# Editing a minibinder against a DUF4174 domain-containing protein

The binder covers a surface of the DUF4174 domain-containing protein where two loops lie beside a helix. One loop presents a tryptophan among basic residues, the other carries an aspartate, and the helix offers proline and methionine followed by polar side chains.

Target sequence: MKNPLILKILILMSLFATKPMSAQNLDNHKWKHRTLIIKTAVDHSERFADQLLEFKDSNKELRERKLVLYAIRQDEFSFTDYTNNMENYTGKLPEKGIKPMLNANEAFEIILIGLDGGIKLRKNDIVSREELFSIIDAMPMRRNEMRN

Starting binder, 67 residues: SQLEKYLALKADYDALDFSSMAAMEKFAVKIMKQRKELMEAPGPDEVIVDEIKKIMDRLKKNGVDYD

Structure prediction before any mutation:
């Protein structure tokens, strides 16, 4: 790839490559947001409802930690961006991105993805708000954010 | 300057012992600090931002846990 024109053409071709919005969801969060994924495979899940209830009245604390939330019920998701005026939208869970990360054999999952794109927490039981914040606050980049 | 700070960081990176987790973690403290200063400054140099991101990505691939 030593010809400058050929390099420019290859760069332009990569810019014209269309990516499904779902295939880029987690990449869009890297170095911008910590991503919380909460999933239920069953209707009327008590653990799912109780997990969401842990974050009641915590909007400021979630925003300070740069969190976004994907609440997933079977094949549908609800997205909340606590860093952007509680922007919220819903849709069908795409086949790429988050869905392959989920264990279909588990009725309940909670996954935390850090700013570096790595999975920092994966559990199949409720995580208290205090435990979640303690995990985040121990991370090197979070400690650096809190130093001013 | 942003460039002077980056060139010093790059020299440390070029000399980094990738077989030492302790050396990589010590360098990670430096690069996280420089990234924070860069993102807080008015008008961060986007080329330097991209280079810092590439270095951080490589260290993560080698086992560094930033966040």

Nothing here is measured in a lab: both the structures and the effects of the edits are a model's predictions.

The binder's second helix lies mainly along target Pro140 to Asn148, and its third helix faces target Trp31. Its terminal loop, positions 65 to 67, reaches toward target Arg34, Leu115 and Met141. Each variant is built on and compared with the parent sequence, meaning the best design so far.

## Variant 1: p.Lys33Thr, p.Asp57Gln, p.Tyr66Asn

This variant ranks far lower, and the start remains the parent sequence. Binder Lys33 only grazes the target, but Asp57 forms a salt bridge with target Lys30, and Tyr66 rests against target Trp31, Asp116 and Met141. Removing the charge or the ring could explain the drop, although the variant cannot be placed reliably enough to check.

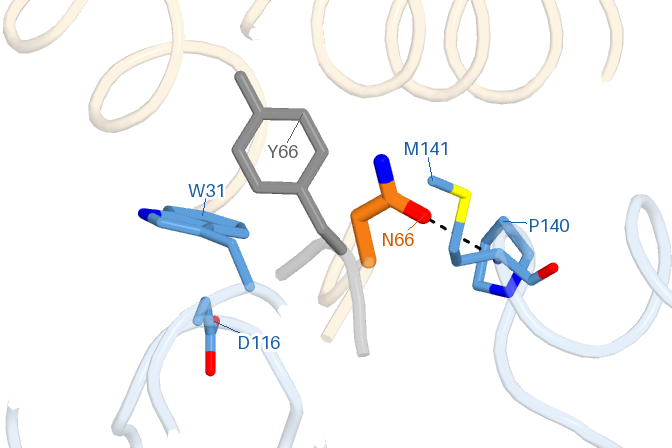
The p.Tyr66Asn edit beside target Trp31, Asp116 and Met141, with the old side chain gray, the new one orange and target residues blue. The close-ups each come from a single predicted structure, whose polar contacts are dashed; the text counts only contacts that most of the models share.

## Variant 2: p.Lys33His, p.Lys60Tyr, p.Asp67Tyr

By the model, this combination is much less likely to bind, and its position is uncertain. Binder Asp67 normally pairs with target Arg34 and hydrogen-bonds to the backbone of target Leu115 and Arg142. A bulky, neutral tyrosine probably suits that site poorly, though the other edits may contribute.

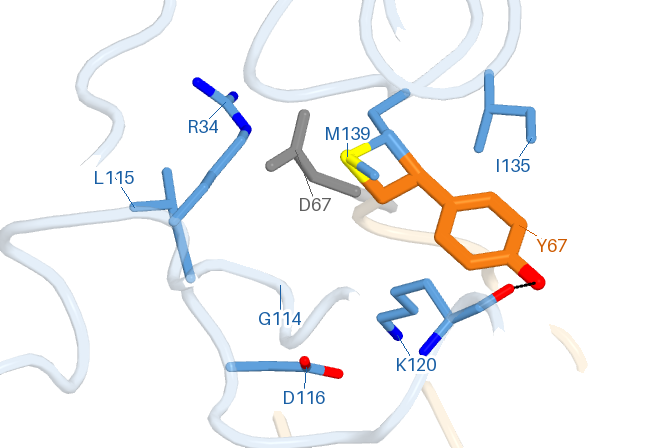
The p.Asp67Tyr edit among target Arg34, Leu115 and Met139.

## Variant 3: p.Met32Tyr, p.Lys36Asn, p.Asp65Ser

These edits are computed to be unfavorable. In the parent sequence, Met32 covers target Pro140 and Met141, Lys36 lies along target Asn144 and Glu145, and Asp65 pairs with target Lys120. No dependable arrangement emerges for the variant, so the cost cannot be traced to one site.

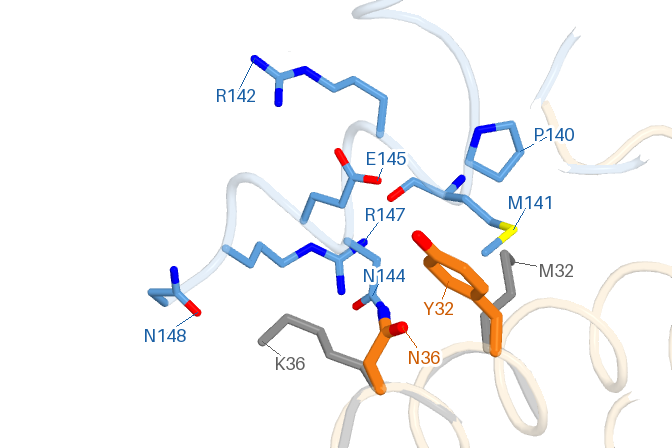
The p.Met32Tyr and p.Lys36Asn edits, overlaid on the parent's pose near target Pro140, Met141 and Asn144.

## Variant 4: p.Lys36Val

On its own, valine at 36 comes out behind in the prediction. The binder's lysine reaches from the second helix to hydrogen-bond with target Asn148, which valine cannot do. This parent sequence may depend on that reach, but the model offers no trustworthy view of the new contacts.

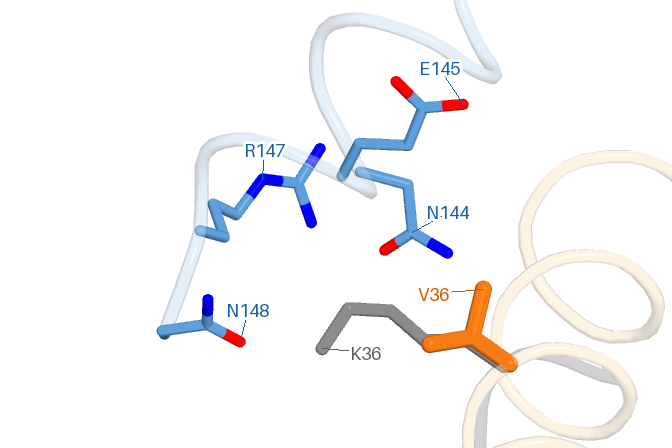
The p.Lys36Val edit, overlaid on the parent's pose beside target Asn144, Glu145 and Asn148.

## Variant 5: p.Asp57Asn, p.Lys60Ile, p.Asp67Asn

The variant ranks far lower and has no clear placement. Asparagine keeps roughly the shape of aspartate without its charge, so the salt bridges to target Lys30 and Arg34 become impossible. This suggests that one or both charges matter, although the isoleucine replacing Lys60 next to target Asp116 complicates the comparison.

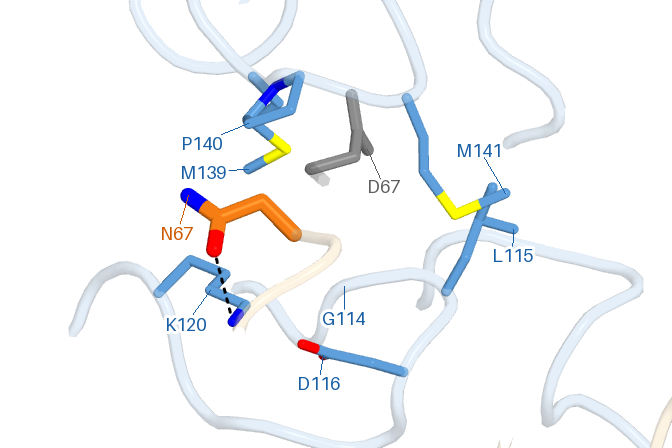
The p.Asp67Asn edit near target Leu115, Asp116 and Lys120.

## Variant 6: p.Lys53His

With histidine at 53, the design is much more likely to bind, by the model, and becomes the parent sequence. Both side chains lean from the third helix onto target Trp31. A compact ring may fit the indole better than a flexible lysine, but the contacts alone do not explain so large a gain. Elsewhere, binder Met32 loses its backbone hydrogen bond to target Asn144.

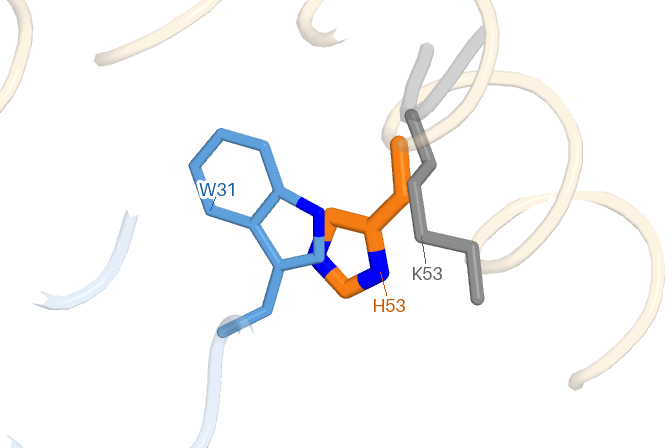
The p.Lys53His edit next to target Trp31.

## Variant 7: p.Lys36Val, p.Lys60His, p.Tyr66Phe

The prediction is about level, so the parent sequence stays. Binder Val36 gives up the hydrogen bond to target Asn148, while His60 adds one to the backbone of target Asp116, perhaps in compensation. Phe66 preserves the tyrosine's contacts, suggesting that the hydroxyl is dispensable.

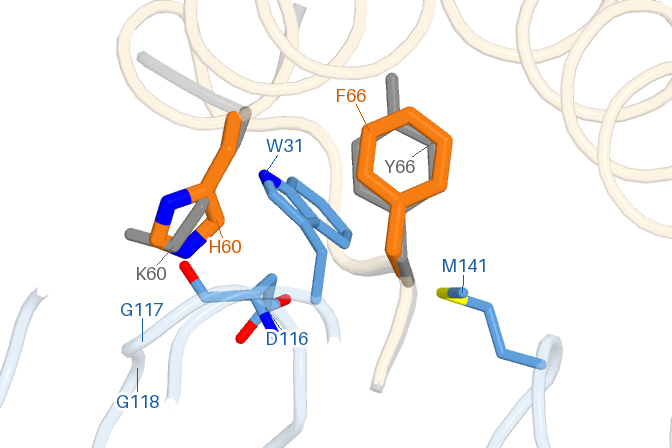
The p.Tyr66Phe and p.Lys60His edits with target Trp31, Asp116 and Met141.

## Variant 8: p.Arg35Tyr, p.His53Gln, p.Lys60Val

This set ranks about the same and is not kept. Binder Tyr35 retains the arginine's hydrogen bond to the backbone of target Trp31, Gln53 still touches that tryptophan, and Val60 newly joins them. Binder positions 35, 56 and 66 all lose contact with target Met141, which may offset the added packing.

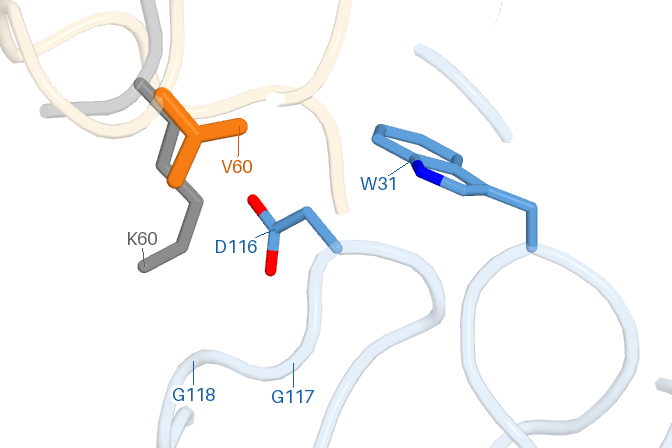
The p.Lys60Val edit beside target Trp31 and Asp116.

## Variant 9: p.Met56Tyr, p.Lys60Asn, p.Tyr66Leu

Here the variant falls behind the parent sequence in the prediction. Binder Tyr56 meets target Trp31 and Met141 as methionine does. However, Asn60 trades target Asp116 for Trp31, and Leu66 loses both packing and a backbone hydrogen bond to the same aspartate. A looser hold on that target loop is one possible cause.

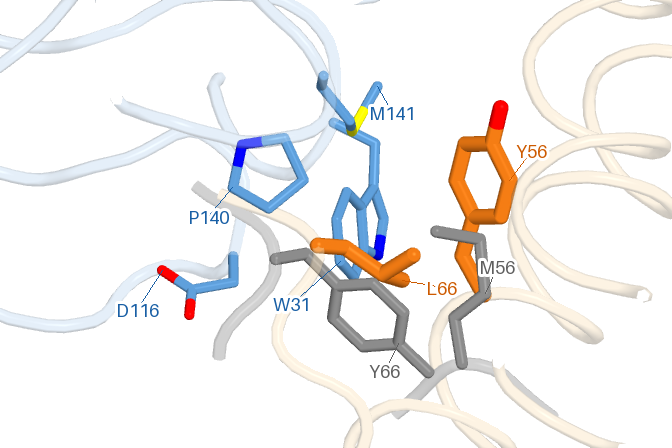
The p.Tyr66Leu and p.Met56Tyr edits around target Trp31, Asp116 and Met141.

## Variant 10: p.Lys36Val, p.Lys60Ala, p.Tyr66Leu

The computed effect is unfavorable. All three binder side chains shrink: Val36 scarcely reaches target Asn144 and Asn148, Ala60 only brushes target Asp116, and Leu66 lets go of it. Binder Asp67 also loses hydrogen bonds to target Asp116 and Arg142. The cost plausibly reflects contacts being removed with nothing in their place.

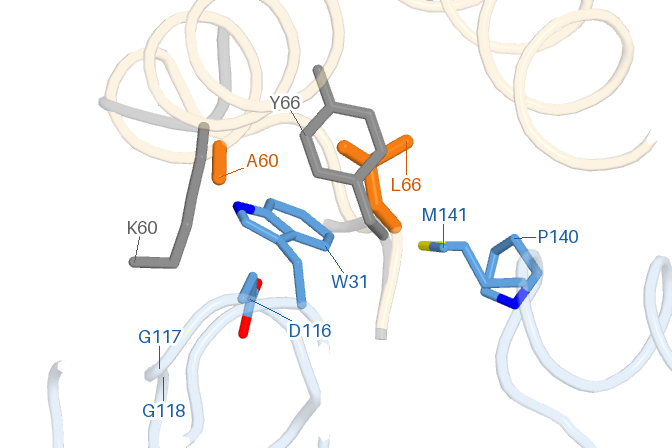
The p.Tyr66Leu and p.Lys60Ala edits near target Trp31, Asp116 and Met141.

## Variant 11: p.Met32Val, p.Lys36Tyr, p.Asp65His

Together these rank far below the parent sequence. Binder Tyr36 spreads along the target helix, but Val32 no longer reaches target Pro140, and His65 forfeits the salt bridge to target Lys120. Binder Tyr66 also leaves target Trp31. Valine is shorter than methionine and less suited to a helix, which may be part of the problem.

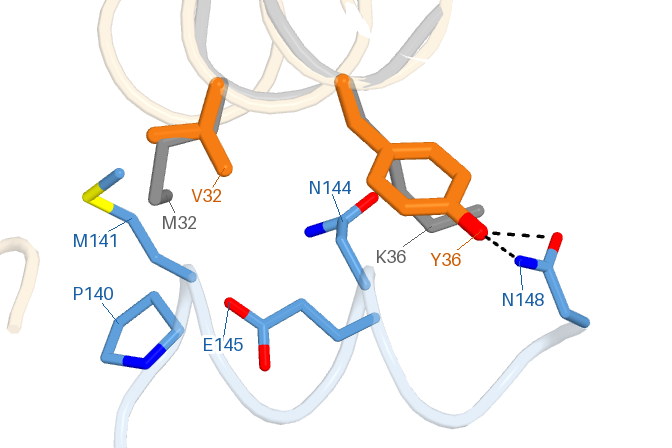
The p.Lys36Tyr and p.Met32Val edits by target Pro140, Met141 and Asn144, with the old binder overlaid on the new pose.

## Variant 12: p.Val29Glu, p.Lys60Val, p.Tyr66Leu

This variant comes out ahead in the prediction, and all three edits enter the parent sequence. Binder Val29, in the second helix, has no stable partner, whereas Glu29 forms a salt bridge with target Arg147. Val60 adds contact with target Trp31 while keeping Asp116, and Leu66 retains only target Met141. Since Leu66 also appears in two lower-ranked variants, the gain may come from the other edits, though none is isolated.

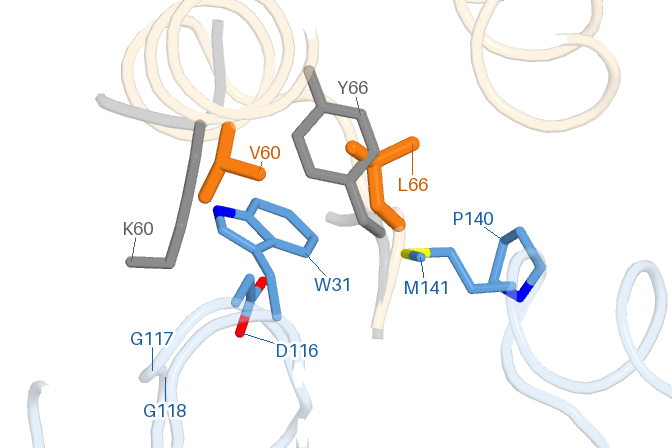
The p.Tyr66Leu and p.Lys60Val edits with target Trp31, Asp116 and Met141.

## Variant 13: p.Leu66Arg

Arginine at 66 makes the design less likely to bind, by the model. It keeps the main-chain hydrogen bond with target Met141 and adds contact with target Pro140, yet binder Glu29 loses its salt bridge to target Arg147. The penalty may therefore arise away from the edited loop.

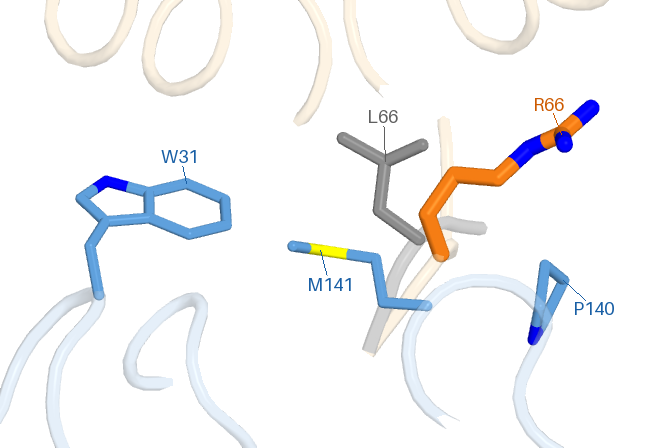
The p.Leu66Arg edit beside target Trp31, Pro140 and Met141.

## Variant 14: p.Lys36Thr, p.Met56Val, p.Leu66Met

This combination is computed to be strongly unfavorable. Binder Thr36 lacks the lysine's hydrogen bond to the backbone of target Arg147, and neither Val56 nor Met66 nestles against target Met141. The binder shifts, separating Glu29 from target Arg147 and Asp57 from target Trp31. Nonpolar packing may help hold those pairings in register.

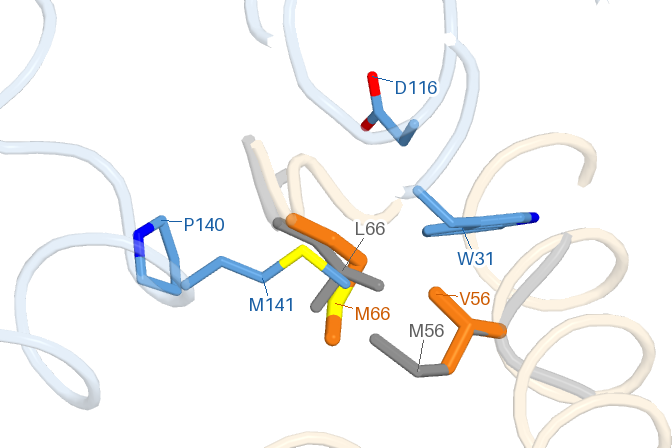
The p.Leu66Met and p.Met56Val edits near target Trp31 and Met141, with the old binder overlaid on the new pose.

## Variant 15: p.His53Trp, p.Asp57Val, p.Asp67Glu

The prediction puts this variant far behind, without settling on a bound arrangement. Valine cannot reproduce binder Asp57's salt bridge to target Lys30 or its hydrogen bond to target Trp31, and Trp53 could crowd that same indole. Glu67 preserves the terminal charge, making it a less obvious suspect.

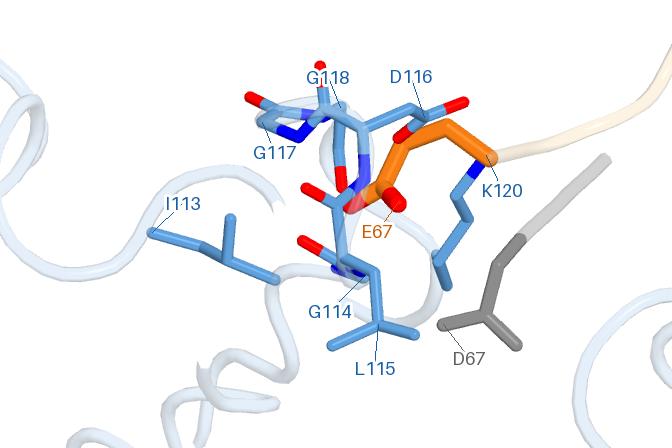
The p.Asp67Glu edit, overlaid on the parent's pose by target Leu115, Asp116 and Lys120.

## Variant 16: p.Lys36Val, p.His53Met, p.Leu66Ile

The variant ranks lower. In a shifted pose, binder Met53 touches target Trp31 and Lys32, Ile66 gains target Trp31, and binder Glu40 pairs with target Lys66. These additions apparently fail to cover the losses: Val36 has no lasting contact, Met56 leaves target Met141, and Asp57 stops packing against target Trp31.

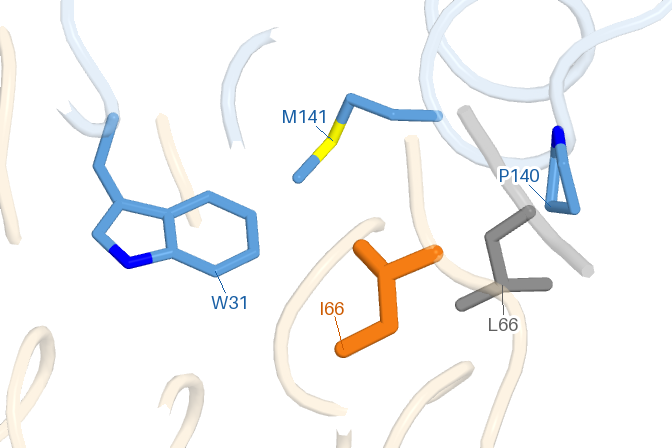
The p.Leu66Ile edit among target Trp31, Pro140 and Met141.

## Variant 17: p.Arg35Tyr, p.Lys36Val, p.Asp67Glu

These edits are computed to be favorable and are carried forward. The binder shifts, and its longer Glu67 keeps the salt bridge to target Arg34 while adding contact with target Gly114 and a backbone hydrogen bond to target Lys120. Tyr35 still bonds to the backbone of target Trp31 but removes a positive charge near target Lys66, possibly easing repulsion. Val36 rests on target Asn144 and Glu145, while binder Met56 and Leu66 lose their packing on target Met141.

No single edit can take the credit. Val36 is unfavorable alone in the starting design, so either its effect depends on context or its companions outweigh it.

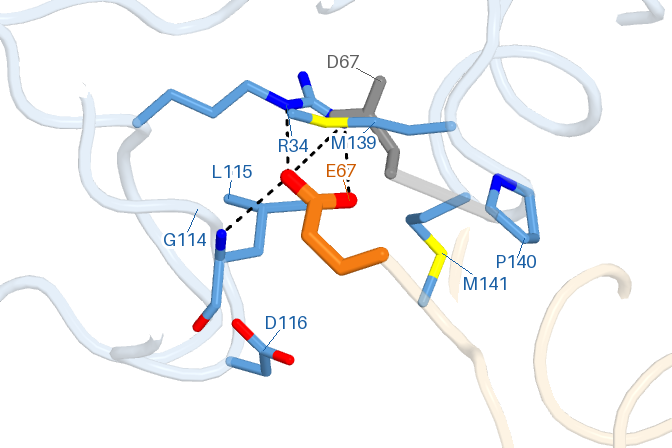
The p.Asp67Glu edit with target Arg34, Gly114, Leu115 and Met139.

## Variant 18: p.Glu46Leu, p.Val47Lys, p.Val60Tyr

By the model, this variant is less likely to bind, and the parent sequence stands. Binder positions 46 and 47 make no consistent target contact before or after. Tyr60 touches target Asp116 instead of Trp31, so lost packing on the tryptophan is a reasonable explanation, though indirect effects of the other edits remain possible.

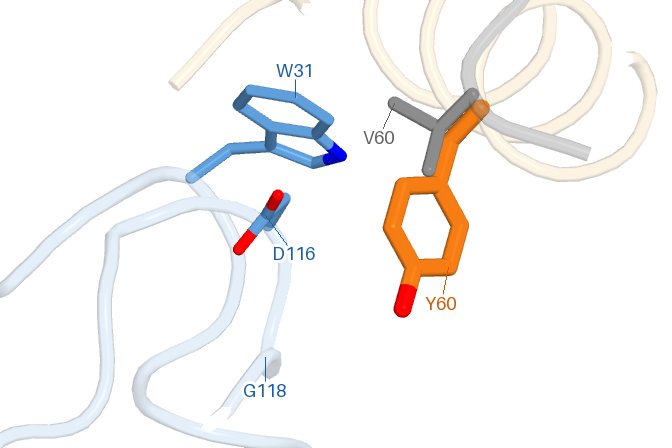
The p.Val60Tyr edit near target Trp31, Asp116 and Gly118.

## The final design

Variant 17 is the best overall, ranking far above the start with a confidently predicted interface. It carries p.Val29Glu, p.Arg35Tyr, p.Lys36Val, p.Lys53His, p.Lys60Val, p.Tyr66Leu and p.Asp67Glu.

Final sequence: SQLEKYLALKADYDALDFSSMAAMEKFAEKIMKQYVELMEAPGPDEVIVDEIHKIMDRLVKNGVDLE

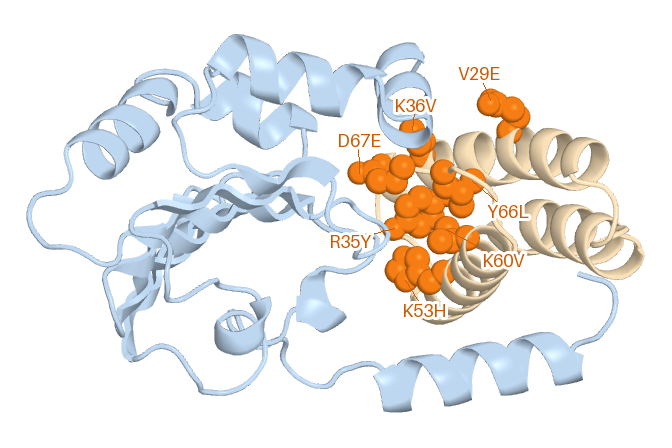
The final complex, with the target pale blue, the binder pale orange and side chains that differ from the start as orange spheres.

## What this target wants from a binder

The predictions favor surrounding target Trp31 with binder His53, Met56, Val60 and Leu66, while Tyr35 hydrogen-bonds to its backbone. Histidine at 53 has the most direct support, because it is tested alone. On the neighboring helix, target Pro140 and Met141 appear to suit a long nonpolar side chain such as binder Met32.

They also favor acids facing the target's bases: binder Glu29 for target Arg147, binder Asp57 for target Lys30, and aspartate or glutamate at binder position 67 for target Arg34. The terminal loop adds hydrogen bonds to the backbone of target Leu115 and Met141. Binder position 36 accepts lysine or valine, depending on the surrounding sequence.

The predictions disfavor arginine at binder position 66. With less certainty, since these edits come in groups, they also argue against removing the acids at 57 and 67, shortening the methionines at 32 and 56 to valine, and placing tyrosine at 60.